# Nanobody design against a DUF4625 domain-containing protein

The target is a DUF4625 domain-containing protein from Adhaeribacter aerolatus, and the sequence used may be just one domain of it.

Target sequence: MYLLVACKKDDKVYPIKTYLIESNEQITKMDNNWTDYLTKEIQIVKGNKSVHISLDMSATGVEGTPEIAFRAKVGTQYSNPSLVKWVTYNALEKPHAEFLIENVAAGKYDIGIQWKAITGSITTSQFHQSDSYNRVFIVEYPRN

Starting design, a 112-residue nanobody: EVQLVESGGGLVQAGGSLRLSCVASGITIEKATMAWYRQPPGNERDWVATIYKDSTRAADSVKGRFTVSRDNAKNTLYLQMNSLEPEDTATYYCWDLGYRIWGQGTLVTVSS

This is the structural model for those sequences.
């Protein structure tokens, strides 16, 4: 597909839908199973859409230098994973990852990020500074 | 202000048992991820055990001997240490992973 998003004049009347999921709770991943991190039930009204999912996280590693896998999901469609390794013992790291899931049919889906601890564990930060970001940003692109 | 205060350290014979306490203030430990770390003399801090909600994990070196738990009503984290060995000699710290706050530590010395 050559046009991920083609901005034709008629395409300007289709809204780009965005969704934000934030958490200021400590959330810990310590098992080697894919589970939901931050997801939201979203209605996709027209089919054949692309969904862009972004992750910003601030998290502390436990058990030395953990390795965590992240992937996006749209219902039962999954992106390829992105692996992040904490390289310094007990480090605070700020992973960022972006995913694209194409060919999404009309329907109601849980959309967001899954995670899996390959080794060790991480805990999301609960800073009360203005820049403490644990969030998933979701963009529903218009149809081709 | 978040504070963590450890207690319960001391001198104990090999094979003995000891329970450490960590009293938290300024946070609710029920909602926190808490851990115990230890620093043997002359070494780096090592992870010992973690508790998050109803889940716990422990380092291989202490698994089966050490148990982390908490009393939410007392806002207190515990480390039950059984079958102590001389290599368990260390200063033990409690740690809130979300706020990244350490306590002052409590010394455990295990004699032969």
């Amino acid at each position: 597909m050559y046009l991920l998003v083609a901005c034709k004049k008629d395409d300007k009347v289709y809204p780009i839908k965005t969704y934000l999921i934030e958490s200021n709770e400590q959330i810990t991943k310590m098992d080697n199973n894919w589970t939901d991190y931050l997801t939201k039930e979203i209605q996709i009204v027209k089919g054949n859409k692309s969904v862009h999912i972004s992750l910003d996280m601030s998290a502390t590693g436990v058990e030395g230098t953990p390795e965590i896998a992240f992937r996006a999901k749209v219902g039962t469609q999954y992106s390829n994973p992105s692996l992040v390794k904490w390289v310094t013992y007990n480090a605070l790291e700020k992973p960022h990852a972006e995913f694209l899931i194409e060919n999404v049919a009309a329907g109601k889906y849980d959309i967001g990020i899954q995670w899996k601890a390959i080794t060790g564990s991480i805990t999301t930060s609960q800073f009360h500074q203005s820049d403490s970001y644990n969030r998933v940003f979701i963009v529903e692109y218009p149809r081709n | 202000e978040v504070q963590l205060v450890e207690s319960g350290g001391g001198l104990v014979q090999a094979g003995g048992s000891l329970r450490l306490s960590c009293v938290a203030s300024g946070i609710t430990i029920e909602k926190a991820t808490m851990a115990w770390y230890r620093q043997p003399p002359g070494n780096e801090r090592d992870w010992v055990a973690t508790i998050y909600k109803d889940s716990t994990r422990a380092a291989d070196s202490v698994k089966g001997r050490f148990t982390v738990s908490r009393d939410n009503a007392k806002n207190t984290l515990y480390l039950q240490m059984n079958s102590l060995e001389p290599e368990d000699t260390a200063t033990y710290y409690c740690w809130d992973l979300g706020y990244r706050i350490w306590g002052q530590g409590t010394l455990v010395t295990v004699s032969s």

The site spans strands and loops of the target: Q26 to M30, T60 to E63, N90 to L92, and G120 to Q126. The nanobody meets it with all three CDRs and with framework residues Y37 and W47. Numbering runs sequentially along each chain, without an antibody scheme.

All structures and outcomes here are model predictions, and real binding may differ. Each mutant is built on and compared with the reference, meaning the best design so far.

## A to L at position 32

Binder A32, in CDR1, only grazes target Q26. With leucine there, predicted affinity is essentially unchanged, and the starting design remains the reference. L32 does pack against Q26, but this added nonpolar contact with a polar residue seems to be worth little.

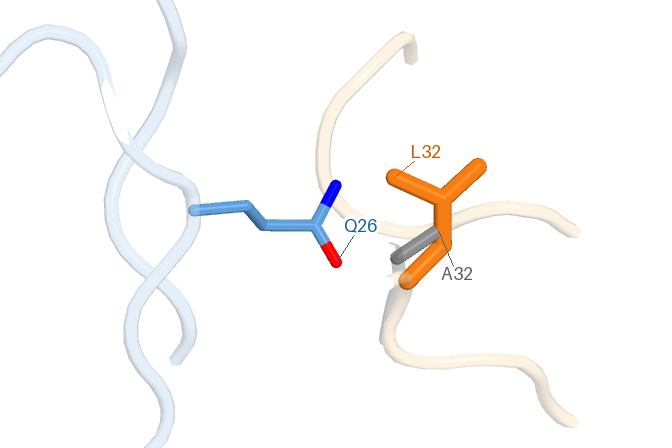
A to L at binder position 32 beside target Q26, with the old side chain gray, the new one orange and target residues blue. These views use one predicted model apiece and draw its polar contacts as dashes; the text goes by what most predictions agree on, which may be fewer bonds.

## L to Q at position 97

In CDR3, binder L97 rests against target V62 and T123. The modelled interface deteriorates sharply with glutamine, so leucine stays. The model cannot place this mutant with confidence. A polar amide is probably a poor substitute for a hydrocarbon against the methyl groups of valine and threonine.

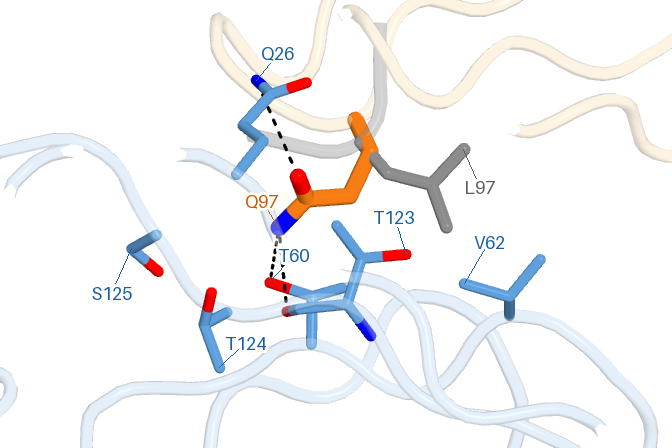
L to Q at binder position 97, with target T60, V62 and T123.

## R to E at position 57

Binder R57, in CDR2, forms a salt bridge with target E63, lies against target M30 and hydrogen-bonds to its backbone. Glutamate gives much lower predicted affinity and is dropped. No reliable binding pose emerges, plausibly because the replacement sets a negative charge beside E63 and removes the donor for the M30 backbone.

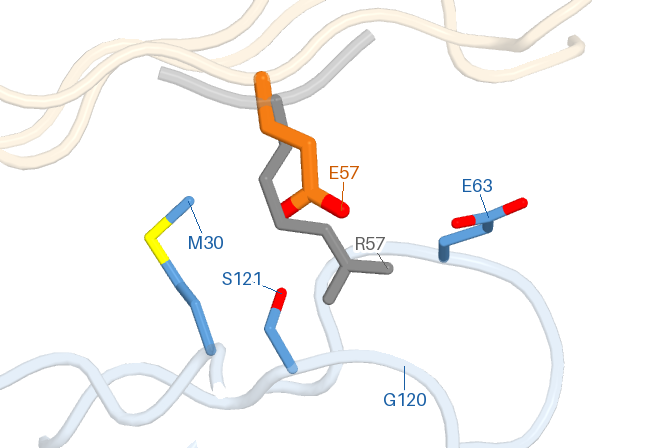
R to E at binder position 57, near target M30 and E63.

## D to T at position 96

Binder D96, in CDR3, hydrogen-bonds to target Q26. Threonine makes the modelled interface deteriorate severely, and the reference stands. With no dependable pose to inspect, the cause is uncertain. The branched, neutral side chain may fail to reach Q26 or may distort the loop.

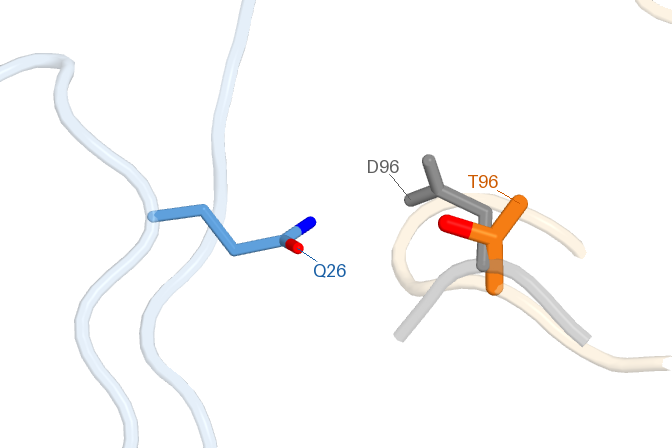
D to T at binder position 96, beside target Q26.

## A to H at position 32 and Y to L at position 99

Binder A32 makes only marginal contact with target Q26, while Y99 in CDR3 packs against target Q126 and H128. With both replaced, the modelled interface improves, and this mutant becomes the reference.

H32 packs against Q26 and hydrogen-bonds to both Q26 and Q126. L99 keeps the contact with Q126 but leaves H128, and binder Y37 gains a hydrogen bond to the backbone of target V62. Histidine can pair with glutamine amides as leucine at 32 could not, which may explain the gain, though neither replacement is tested alone.

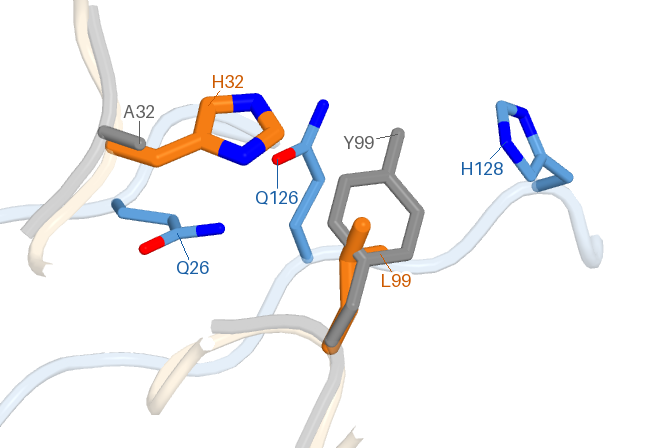
A to H at binder position 32 and Y to L at 99, with target Q26, Q126 and H128.

## S to A at position 55 and R to E at position 100

In CDR2, binder S55 brushes target M30. In CDR3, R100 hydrogen-bonds to target T60 and the backbone of target N90, and lies against target L92. Predicted affinity is lower for the double mutant, which is set aside.

A55 remains peripheral, and E100 keeps only the bond to T60. Binder H32 also loses its bond to target Q126, and binder Y37 its contacts with target V62 and Y89. Glutamate's shorter reach and inability to donate to a backbone carbonyl are likely causes, but a contribution from position 55 cannot be excluded.

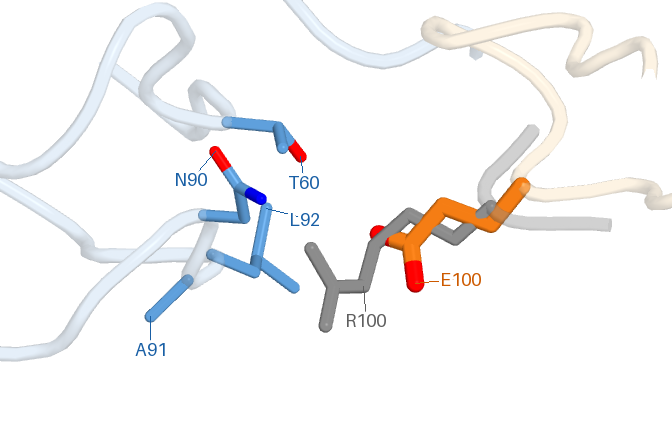
R to E at binder position 100, with target T60, N90 and L92.

## L to I at position 97

Binder L97 packs against target V62 and T123. Its isomer gives higher predicted affinity, and I97 is carried forward. Isoleucine keeps those partners and also reaches target T60. Together with the glutamine result, this suggests a patch that favors a nonpolar side chain and is better fitted by one that branches close to the backbone.

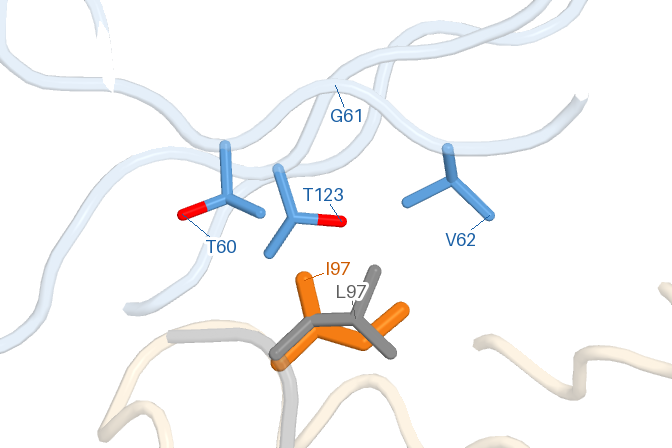
L to I at binder position 97, with target T60, V62 and T123.

## G to S at position 98

Binder G98, in CDR3, uses its backbone to hydrogen-bond to target Q26 and to the backbone of target Q126. With serine the modelled interface deteriorates markedly, so glycine is kept.

S98 bonds to and packs against Q26, but the backbone pairing with Q126 disappears. Binder H32 loses Q26 and binder T33 loses target T123, although binder W102 picks up target Y89. Even a small side chain appears to disturb this close fit.

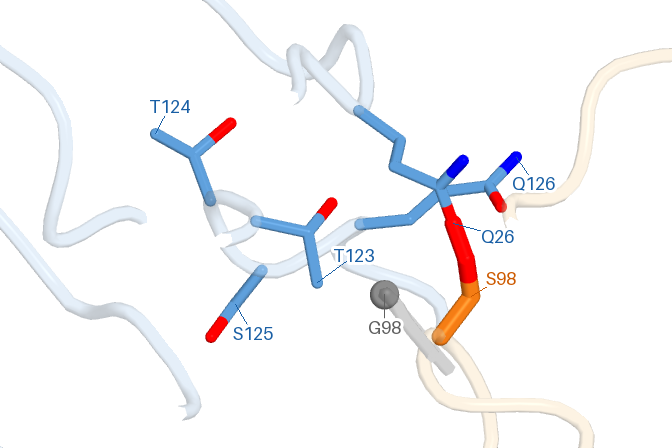
G to S at binder position 98, with target Q26, T123 and Q126.

## R to K at position 57

Binder R57 links the backbone of target M30 with the carboxylate of target E63. The modelled interface improves with lysine, and K57 joins the reference.

It preserves the salt bridge and both kinds of contact with M30, and adds packing against E63. Elsewhere, binder W95 meets target T60, while binder Y37 leaves target Y89. Given the glutamate result, positive charge seems to be the main need here, with the slimmer lysine perhaps fitting more closely.

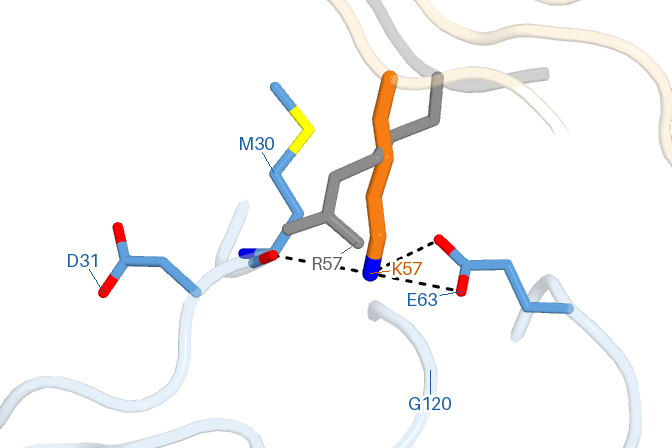
R to K at binder position 57, with target M30 and E63.

## R to V at position 100

Binder R100 reaches across target T60, N90 and L92. Predicted affinity is far lower with valine, and arginine stays. V100 scarcely reaches T60, and binder W95 loses its contact with that residue too. Like the glutamate mutant, this points to a need for length and hydrogen-bond donors.

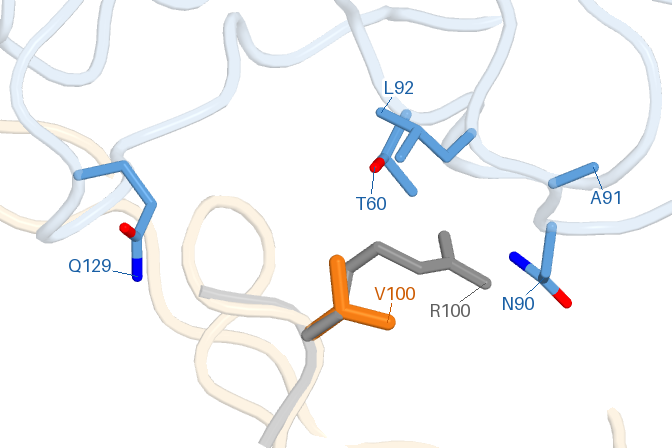
R to V at binder position 100, with target T60, N90 and L92.

## Y to F at position 52

In the reference, binder Y52 of CDR2 lies against target I27 and T28. The modelled interface deteriorates with phenylalanine, which is not retained. F52 touches the same residues, so the contacts do not explain why losing the hydroxyl matters.

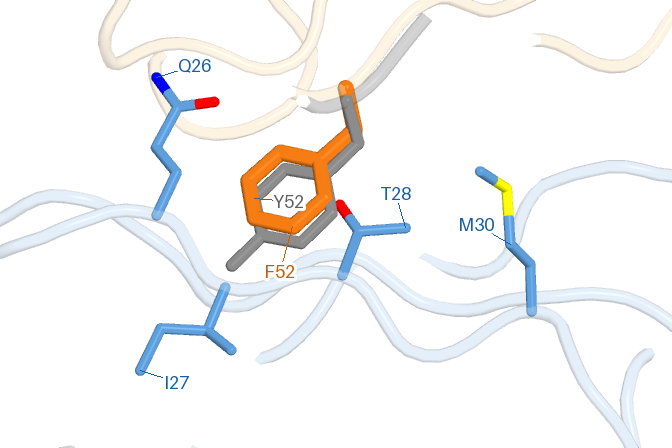
Y to F at binder position 52, with target I27 and T28.

## G to K at position 98

Binder G98 is held by backbone hydrogen bonds to target Q26 and Q126. Lysine leaves predicted affinity much lower, and the reference is unchanged.

K98 packs against both glutamines but loses the backbone bonds, and binder H32 parts from both as well. New contacts from binder T33 and Y37 do not compensate. As with serine, the likely problem is having a side chain here at all.

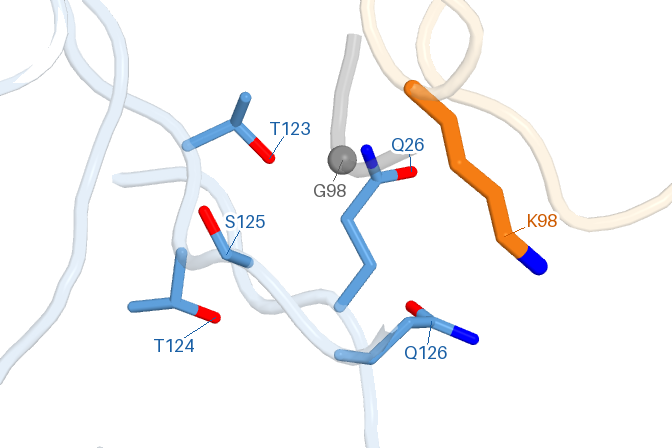
G to K at binder position 98, with target Q26 and Q126.

## S to T at position 55 and L to G at position 99

Binder S55 sits at the edge of target M30, and binder L99 packs against target Q126. This pair of replacements gives lower predicted affinity and is discarded. T55 hardly touches M30 either, while G99 gives up Q126 and only skims target Q26. Lost packing or a looser CDR3 could be responsible, though the two effects are not separated.

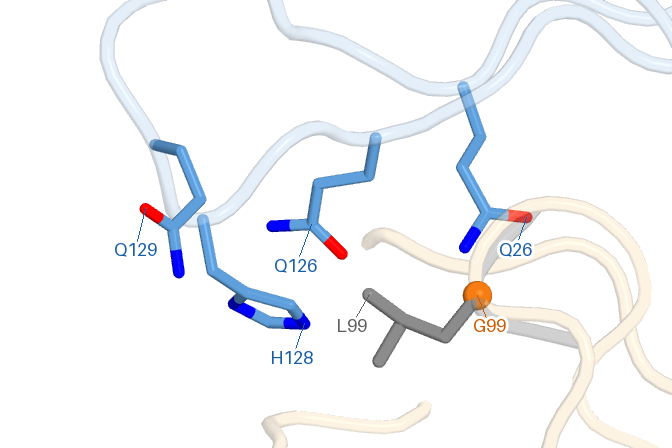
L to G at binder position 99, with target Q26, Q126 and H128.

## Y to I at position 52 and L to K at position 99

Binder Y52 covers target I27 and T28, and binder L99 rests on target Q126. Here the modelled interface deteriorates greatly, and neither replacement is kept.

I52 trades I27 for target M30, while K99 stays on Q126 and bonds to its backbone. Binder W95 and G98 gain hydrogen bonds, but binder H32 loses its bond to Q126, binder K57 its bond to M30, and binder T33 its packing on T28. Removing the ring may unsettle its neighbors, but lysine's share is unknown.

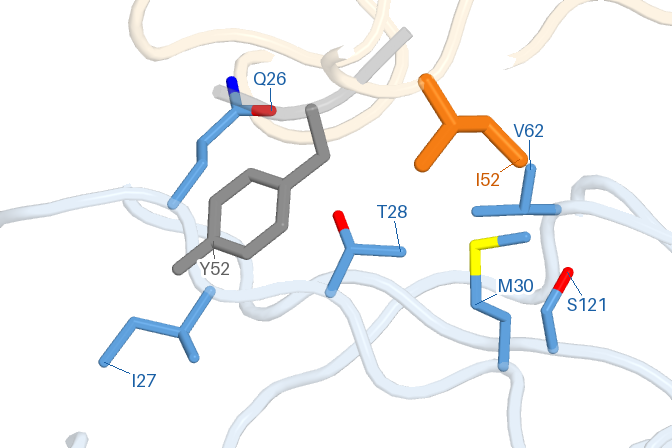
Y to I at binder position 52, with target I27, T28 and M30.

## Y to L at position 52

This time binder Y52, lying against target I27 and T28, is replaced alone. Predicted affinity is far lower with leucine, so tyrosine remains.

Like isoleucine, L52 shifts from I27 to target M30, and binder T33 again stops packing on T28. Binder Y37 regains target V62 and Y89 without making up the loss. Since phenylalanine costs less, an aromatic ring seems important for this stretch of strand.

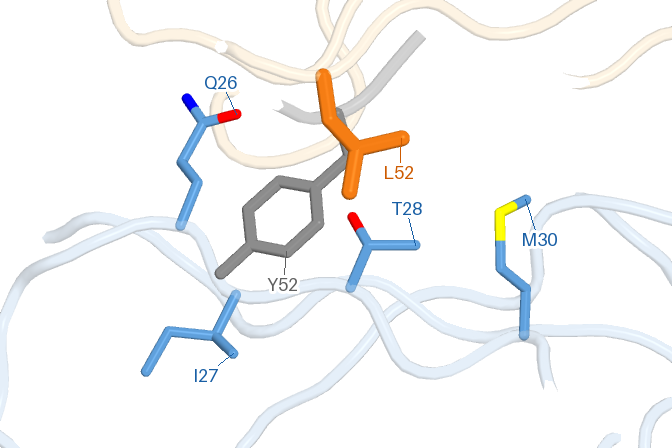
Y to L at binder position 52, with target I27, T28 and M30.

## The final design

The best design carries four replacements: A to H at 32, R to K at 57, L to I at 97 and Y to L at 99. Its interface is confidently modelled, and its predicted affinity is much higher than that of the starting design.

Final sequence: EVQLVESGGGLVQAGGSLRLSCVASGITIEKHTMAWYRQPPGNERDWVATIYKDSTKAADSVKGRFTVSRDNAKNTLYLQMNSLEPEDTATYYCWDIGLRIWGQGTLVTVSS

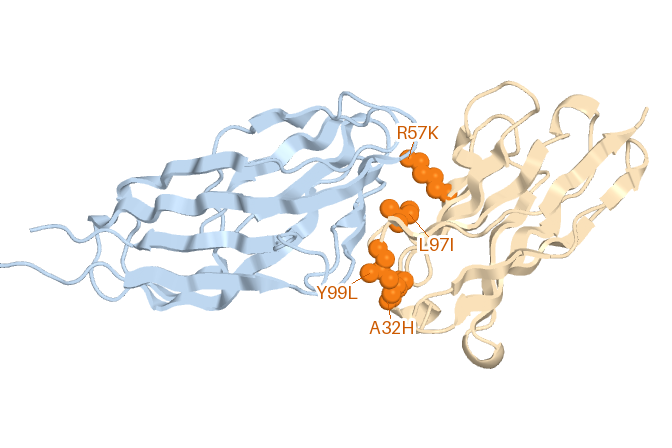
The final complex, with the target pale blue, the binder pale orange and the side chains that differ from the start as orange spheres.

## What the predictions favor

Around target Q26 and Q126, the predictions favor hydrogen bonding from binder D96, the backbone of G98, and H32, whose benefit is seen only together with L99. The patch of target T60, V62 and T123 prefers a nonpolar residue at binder position 97, with isoleucine the best tried.

Target M30 and E63 call for a positive charge at binder position 57, preferably lysine. Arginine at binder position 100 spans target T60, N90 and L92, and tyrosine at 52 best suits target I27 and T28. Binder T33, Y37, W47 and W95 also contribute contacts but are not varied.

On the binder, the predictions argue against a side chain at 98, a negative charge at 57, a polar amide at 97, threonine at 96, a shorter residue at 100 and an aliphatic residue at 52.